User: The target is a bacterial PilT domain-containing protein, possibly just one domain of it, and the binder is a nanobody.

Target sequence: MMVFADTSALFALLVHDDDMHGRAKANFEYFMANHTQLLTSSYVLLETLTLLQRRVSLESVWDFNHKIMPLLEVVWADAGWHSRAVQRLQVEKKRSVSLTDCLSFEIMEAWGGPYGLHL

Starting nanobody: QVQLQESGGGLVQAGGSLRLSCAASGSIDRILLMGWYRQAPGKEREFVAAIIDPRLTFYRDSVKGRFTISRDNAKNTVYLQMNSLKPEDTAVYYCAARIRVRGRNRWYWGQGTQVTVSS

Backbone model:
Amino acid sequence: MMVFADTSALFALLVHDDDMHGRAKANFEYFMANHTQLLTSSYVLLETLTLLQRRVSLESVWDFNHKIMPLLEVVWADAGWHSRAVQRLQVEKKRSVSLTDCLSFEIMEAWGGPYGLHL
Amino acid sequence: QVQLQESGGGLVQAGGSLRLSCAASGSIDRILLMGWYRQAPGKEREFVAAIIDPRLTFYRDSVKGRFTISRDNAKNTVYLQMNSLKPEDTAVYYCAARIRVRGRNRWYWGQGTQVTVSS
Repeated sequence: MMVFADTSALFALLVHDDDMHGRAKANFEYFMANHTQLLTSSYVLLETLTLLQRRVSLESVWDFNHKIMPLLEVVWADAGWHSRAVQRLQVEKKRSVSLTDCLSFEIMEAWGGPYGLHL
Repeated sequence: QVQLQESGGGLVQAGGSLRLSCAASGSIDRILLMGWYRQAPGKEREFVAAIIDPRLTFYRDSVKGRFTISRDNAKNTVYLQMNSLKPEDTAVYYCAARIRVRGRNRWYWGQGTQVTVSS
């Protein structure tokens, strides 16, 4: 079983004083109980690392790369993935839906269909 | 070539304590996460506790406050201190770890150690 982890879930898991930390931790405990494979994209990694650097510290970037990222299965976006995400963005035509969201939706459809979940 | 070896199980009266140990050996690049699962006869295997580092630990609700997980990175060893043991804690306890070997992250399991809590 695979679950897609987005930026907010990964950030909250590492940042102890985030309001969502407890929920992120509880979700992770549930997924460990079910041997769930955590999937994400290289765009989510970029967003998460950039956010940690800007909002937390360089130490948190190191922590993420060494403690959290190795627990994840990562889809490293190539040109094909990028193009499909951009095409979805053009169809969505909503400023609130980011390119990262579009790539995440493409990956979830390819791996889990309409029932894919995020953390 | 990676092996997990549990030790420290045994028979103890209710209210007592035990400390489980699990040592990882073999060709290991890095141990990403270590933890414990348990299985009582006729029941499904269930999550008990896991540790990434001292600040990032996870517990099944029924053991919070009674069990403490810890890790000695120099020895590639995880410990489970089990206090205030109850007959319901009787199970075979399995060590589990997410380990990087030759650039790949995989799950490994021990053979289990019996814990029996008598009333």

What is the site like?

Model: It is mostly helical, with hydrophobic target residues such as F28, M32, P70 and L71 alongside charged ones such as K25, E29 and K67. The nanobody meets it with all three CDR loops and part of its framework. All structures and binding effects here are inferred by computation, not measured. Numbering is sequential along each chain, with no antibody scheme, and residues are the binder's unless marked as the target's.

User: Which direction does affinity move with L56→Y?

Model: Nowhere; predicted affinity stays about level. In CDR2, L56 only grazes target L13 and I68. Tyrosine hydrogen-bonds to target D63 and rests against target K67, while R55 gains salt bridges to target E59 and D63. However, L33 loses target L71 and R98 loses its salt bridge to target E73, so gains and losses may cancel. The starting nanobody remains the working design.

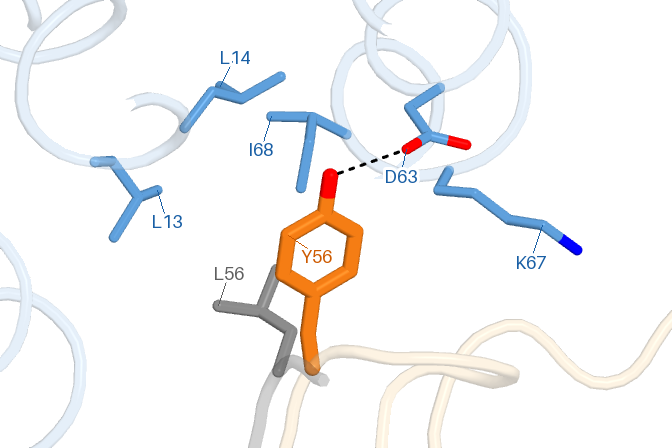
L56→Y, with the old side chain gray, the new one orange, and target L13, L14, D63, K67 and I68 blue. These views use one predicted model apiece and draw its polar contacts as dashes; the text counts only contacts that most of the models share.

User: Is A50→F better, worse or the same as the working design?

Model: Worse, by prediction. A50, in CDR2, lightly brushes target M32, and with phenylalanine no reliable bound arrangement emerges. There may be too little room for a ring, and alanine stays.

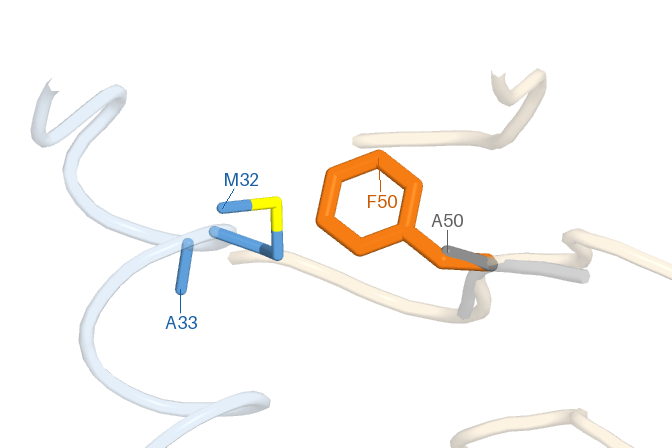
A50→F beside target M32 and A33.

User: Is it true that F58→Y would leave binding unaffected?

Model: No, predicted binding rises. In CDR2, F58 lies against target L13, K25, F28 and E29. Tyrosine keeps the ring against target F28, and its hydroxyl hydrogen-bonds to the backbone of target L13. Elsewhere, L32 gains target L71 and R55 pairs with target E59, though T57 and Y59 lose backbone hydrogen bonds. The hydroxyl plausibly helps by anchoring the ring. Y58 enters the working design.

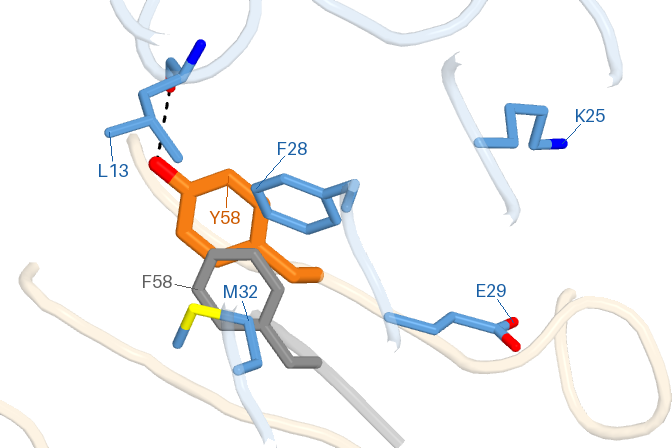
F58→Y among target L13, K25, F28, E29 and M32.

User: Does L33→F leave binding unchanged?

Model: No, computed binding falls sharply. L33, in CDR1, nestles against target M32 and L71, and the variant cannot be placed with confidence. Phenylalanine is also hydrophobic, so its size or shape is the likely problem.

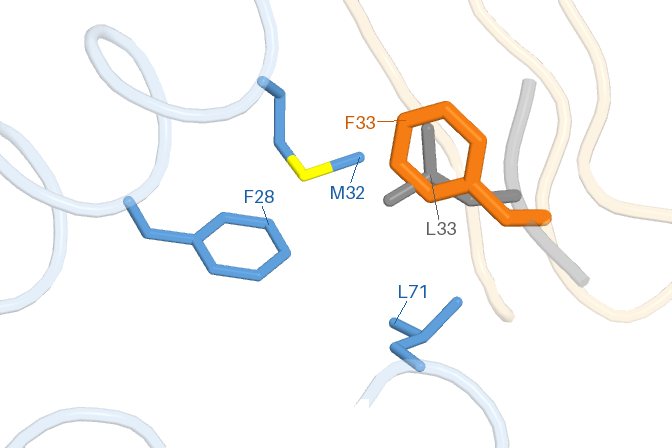
L33→F near target F28, M32 and L71.

User: Which way does affinity go with N105→M?

Model: Steeply downward, in the prediction. N105, in CDR3, hydrogen-bonds to the backbone of target P70. Methionine's side chain cannot donate that bond, which may be why no dependable complex appears.

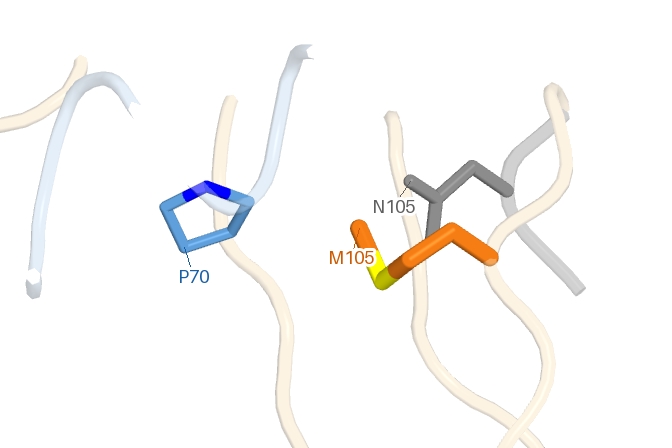
N105→M beside target P70.

User: Is L33→S better, worse or the same?

Model: It is predicted to be far worse. Small, polar serine replaces the leucine touching target M32 and L71, and the binding mode becomes uncertain. Taken with the phenylalanine step, this suggests the position needs a medium-sized hydrophobic side chain.

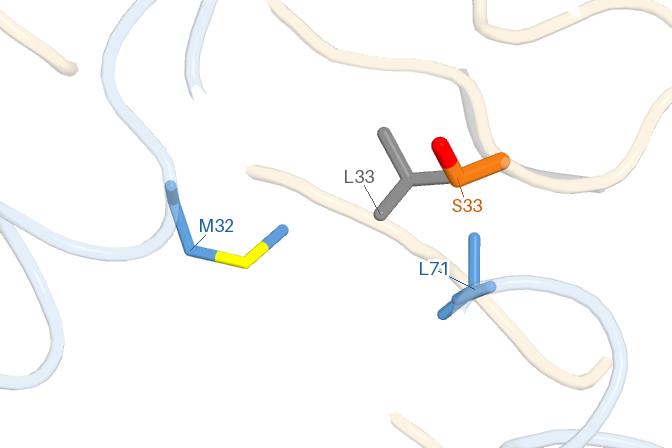
L33→S overlaid on the working design's pose, with target M32 and L71.

User: Would R55→K leave binding unaffected?

Model: Yes, modelled binding is essentially unaffected. R55, in CDR2, forms salt bridges with target E59 and D63 while sitting near the positive charge of target K67. Lysine loses the bridges and keeps that like-charged neighbour, so the bridges appear to contribute little. The working design retains arginine.

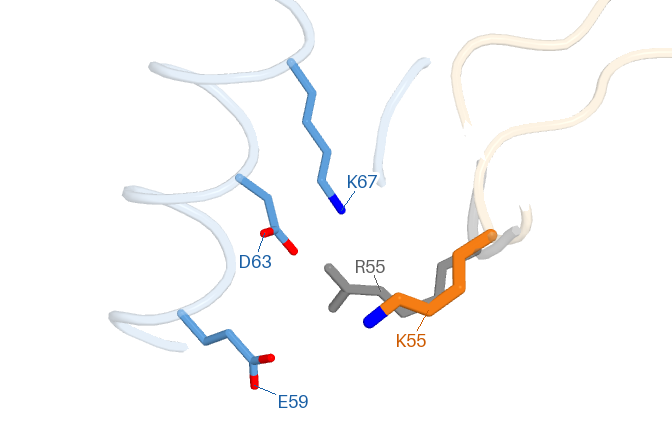
R55→K near target E59, D63 and K67.

User: Does R30→Q/Y58→M leave binding unchanged?

Model: No, expected binding drops a long way. R30, in CDR1, hydrogen-bonds to the backbone of target H66 and leans on target P70, while Y58 engages target L13 and F28. Glutamine is shorter and uncharged, and methionine has neither ring nor hydroxyl. The variant has no convincing placement, and either change could be responsible.

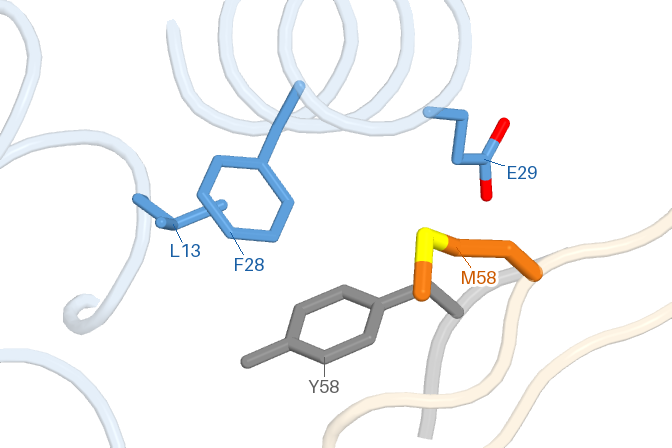
Y58→M with target L13, F28 and E29.

User: Which direction does affinity move with D53→E?

Model: Far downward, as computed. D53, in CDR2, sits against target K67 and forms a salt bridge with it. Glutamate keeps the charge, yet gives no trustworthy complex. Its extra methylene may spoil a closely spaced pairing.

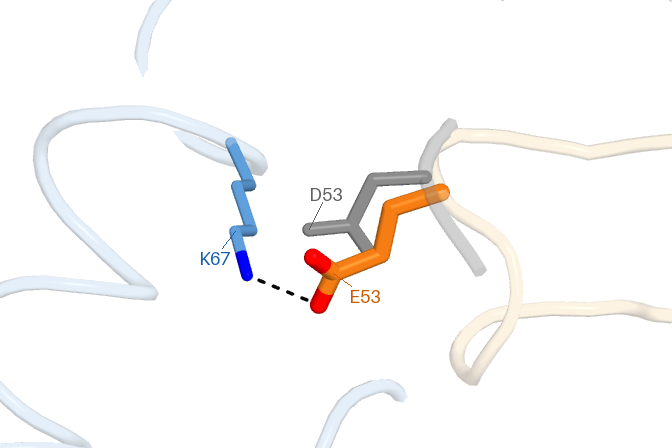
D53→E beside target K67.

User: How does D53→Y/L56→V compare with the working design?

Model: Its predicted binding is much worse. Tyrosine removes the charge that pairs with target K67, and valine shortens a side chain that touches target L14 and K67. The new contacts cannot be established, nor the effects of the changes separated.

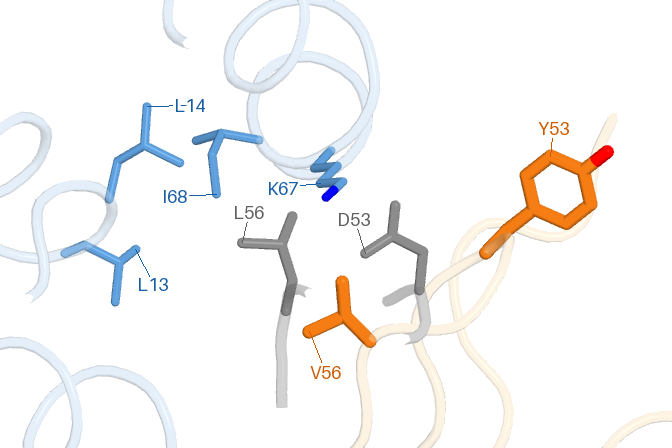
D53→Y/L56→V among target L13, L14, K67 and I68.

User: Is it true that R30→K/R55→Y makes no difference?

Model: No, modelled binding drops. Neither new side chain holds a lasting contact, so position 30 gives up target H66 and P70, and position 55 gives up target E59 and D63. L32 also loses target L71, although R98 gains a salt bridge to target E73. Since R55→K sheds the same bridges harmlessly, suspicion leans toward position 30, but this step does not isolate it.

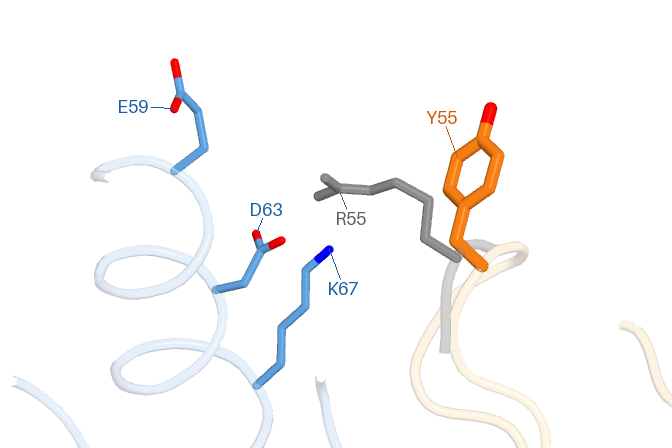
R55→Y near target E59, D63 and K67.

User: Does R30→L leave binding unchanged?

Model: No, predicted binding goes down. Leucine cannot make arginine's hydrogen bond to the backbone of target H66, and it finds no stable partner. L33 and F47 gain contact with target F28, apparently without making up the loss. Arginine's reach and hydrogen-bonding tip seem useful here, and R30 stays.

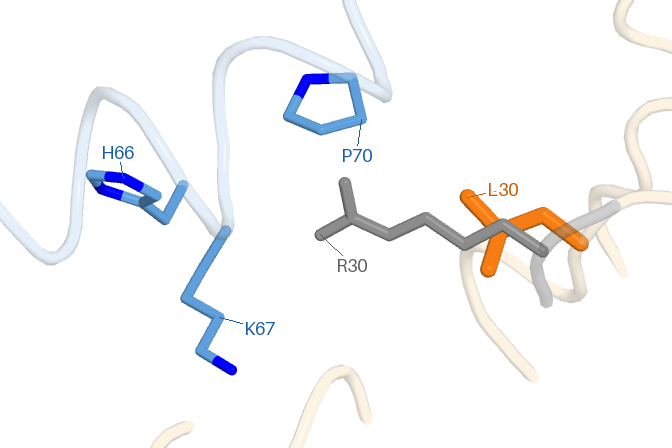
R30→L with target H66, K67 and P70.

User: Where does affinity go with I52→W/R55→E?

Model: Sharply downward, by prediction. In CDR2, I52 touches target L71, and R55 pairs with target E59 and D63. The variant settles into no clear binding mode. Tryptophan may crowd the interface, and glutamate may repel those acidic residues, but neither is tested alone.

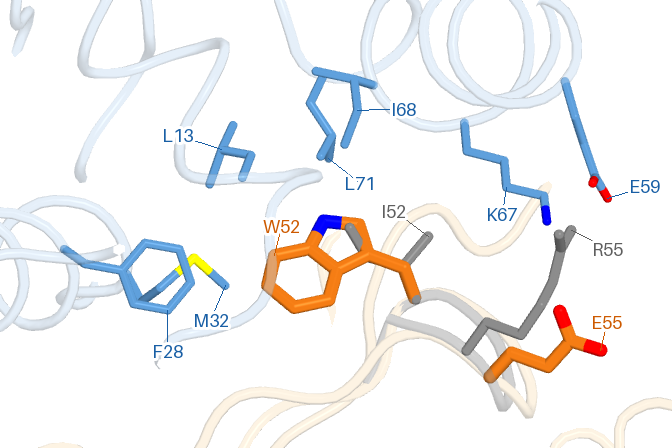
I52→W/R55→E overlaid on the working design's pose, with target residues including F28, E59, K67 and L71.

User: Is Y58→I better, worse or the same?

Model: Far worse, as modelled. Isoleucine offers neither a hydroxyl for the backbone of target L13 nor a flat ring for target F28, and no reliable complex results. Since phenylalanine supports an interface in the starting design, the ring itself probably matters.

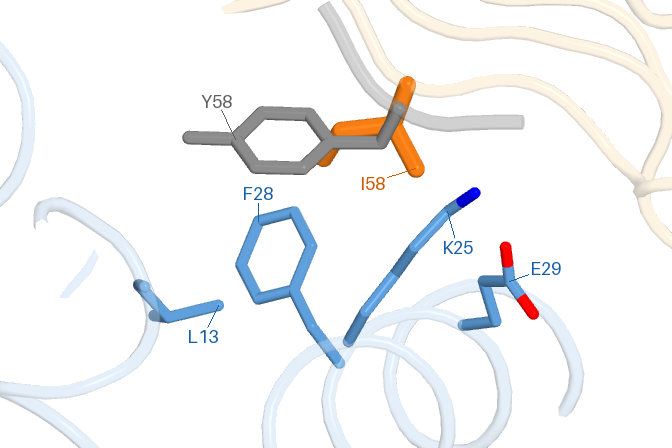
Y58→I among target L13, K25, F28 and E29.

User: Would binding be unaffected by L33→F/Y58→V?

Model: No, it is expected to fall greatly. This enlarges the side chain facing target M32 and L71 and removes the tyrosine facing target L13 and F28, leaving the placement unresolved. L33→F is already very damaging alone, so valine's share is unknown.

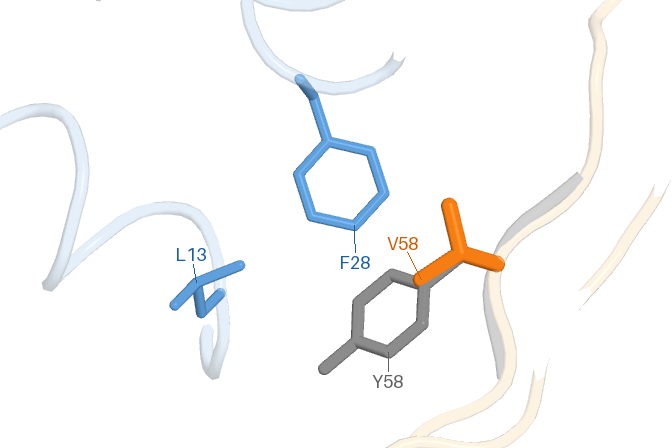
Y58→V overlaid on the working design's pose, with target L13 and F28.

User: Does R98→M/R106→Y leave binding unchanged?

Model: No, computed binding goes up. Both changes lie in CDR3. Methionine keeps arginine's contact with target L71, and an uncharged chain may suit that leucine better. R106 has no consistent partner, while tyrosine just skims target Q37. The backbone of N105 gains a hydrogen bond to target Q37, though framework Y37 loses target M32 and A33. Neither change can take sole credit, and both join the working design.

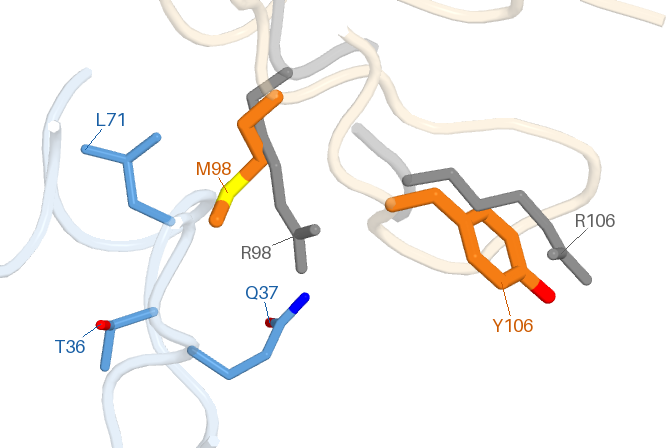
R98→M/R106→Y with target T36, Q37 and L71.

User: Which direction does affinity move with G35→T?

Model: Upward, in the prediction. G35, in CDR1, hardly reaches target M32, whereas threonine presses against it, probably filling space that glycine leaves empty. Y37 regains target A33, while Y58 loses packing against target L13 and H16, and W107 against target M32. T35 is carried forward.

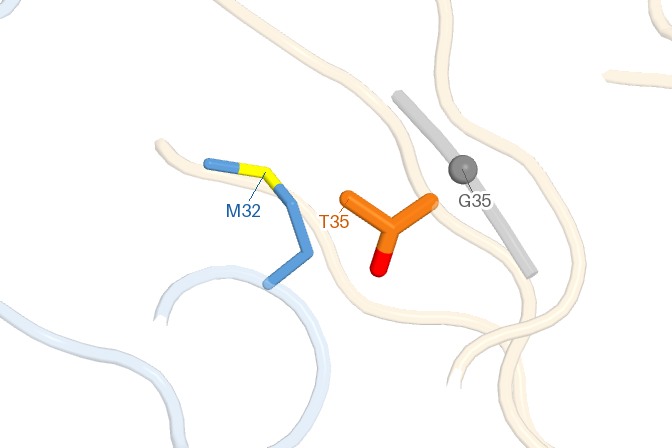
G35→T beside target M32.

User: Is L32→V/A96→L better, worse or the same?

Model: Predicted binding is far worse. In CDR1, valine keeps leucine's contacts with target P70 and L71. In CDR3, A96 only brushes target H35, while leucine lies against target A33 and H35. Elsewhere, R30 loses its hydrogen bond to target H66, Y59 its backbone bond to target K25, and Y37 its contact with target H35. The interface may shift, but these contacts do not clearly explain so large a drop. Neither change is kept.

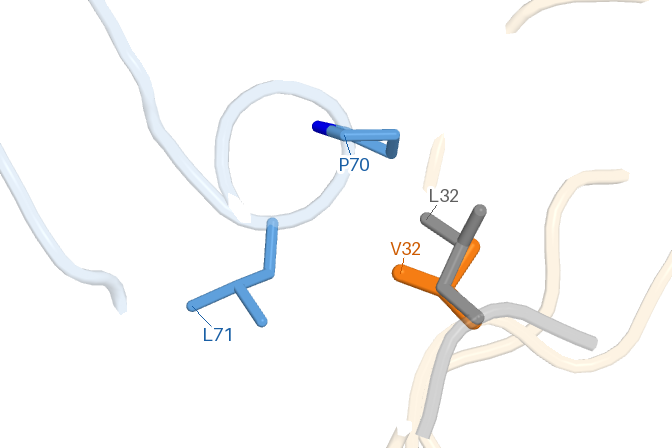
L32→V with target P70 and L71.

User: Which design is best overall?

Model: The one carrying G35→T/F58→Y/R98→M/R106→Y. It is predicted to bind far better than the start, with a confidently modelled interface.

Its sequence: QVQLQESGGGLVQAGGSLRLSCAASGSIDRILLMTWYRQAPGKEREFVAAIIDPRLTYYRDSVKGRFTISRDNAKNTVYLQMNSLKPEDTAVYYCAAMIRVRGRNYWYWGQGTQVTVSS

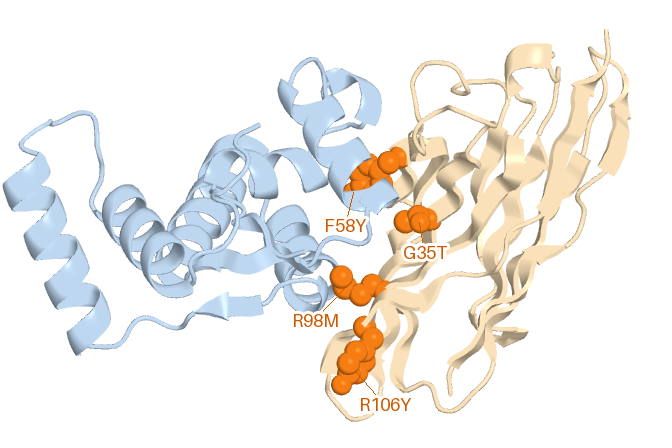
The final complex, with the target pale blue, the binder pale orange and side chains that differ from the start as orange spheres.

User: What does this target want from a binder?

Model: The predictions favor closely fitted packing over target F28, M32 and L71. That means leucine at binder position 33, threonine over glycine at 35, and tyrosine at 58, whose hydroxyl also reaches the backbone of target L13. L32 and framework F47 extend this surface, and M98 and Y106 are favored as a pair.

Around that packing, they favor polar side chains of particular lengths: R30 for the backbone of target H66, N105 for the backbone of target P70, and D53 for the charge of target K67. There is some freedom at 55, which accepts lysine, and at 56, which accepts tyrosine in the starting design.

They argue against phenylalanine at 33 or 50, serine at 33, losing the ring at 58, hydrophobic replacements at 30 or 105, and lengthening D53 even with its charge preserved.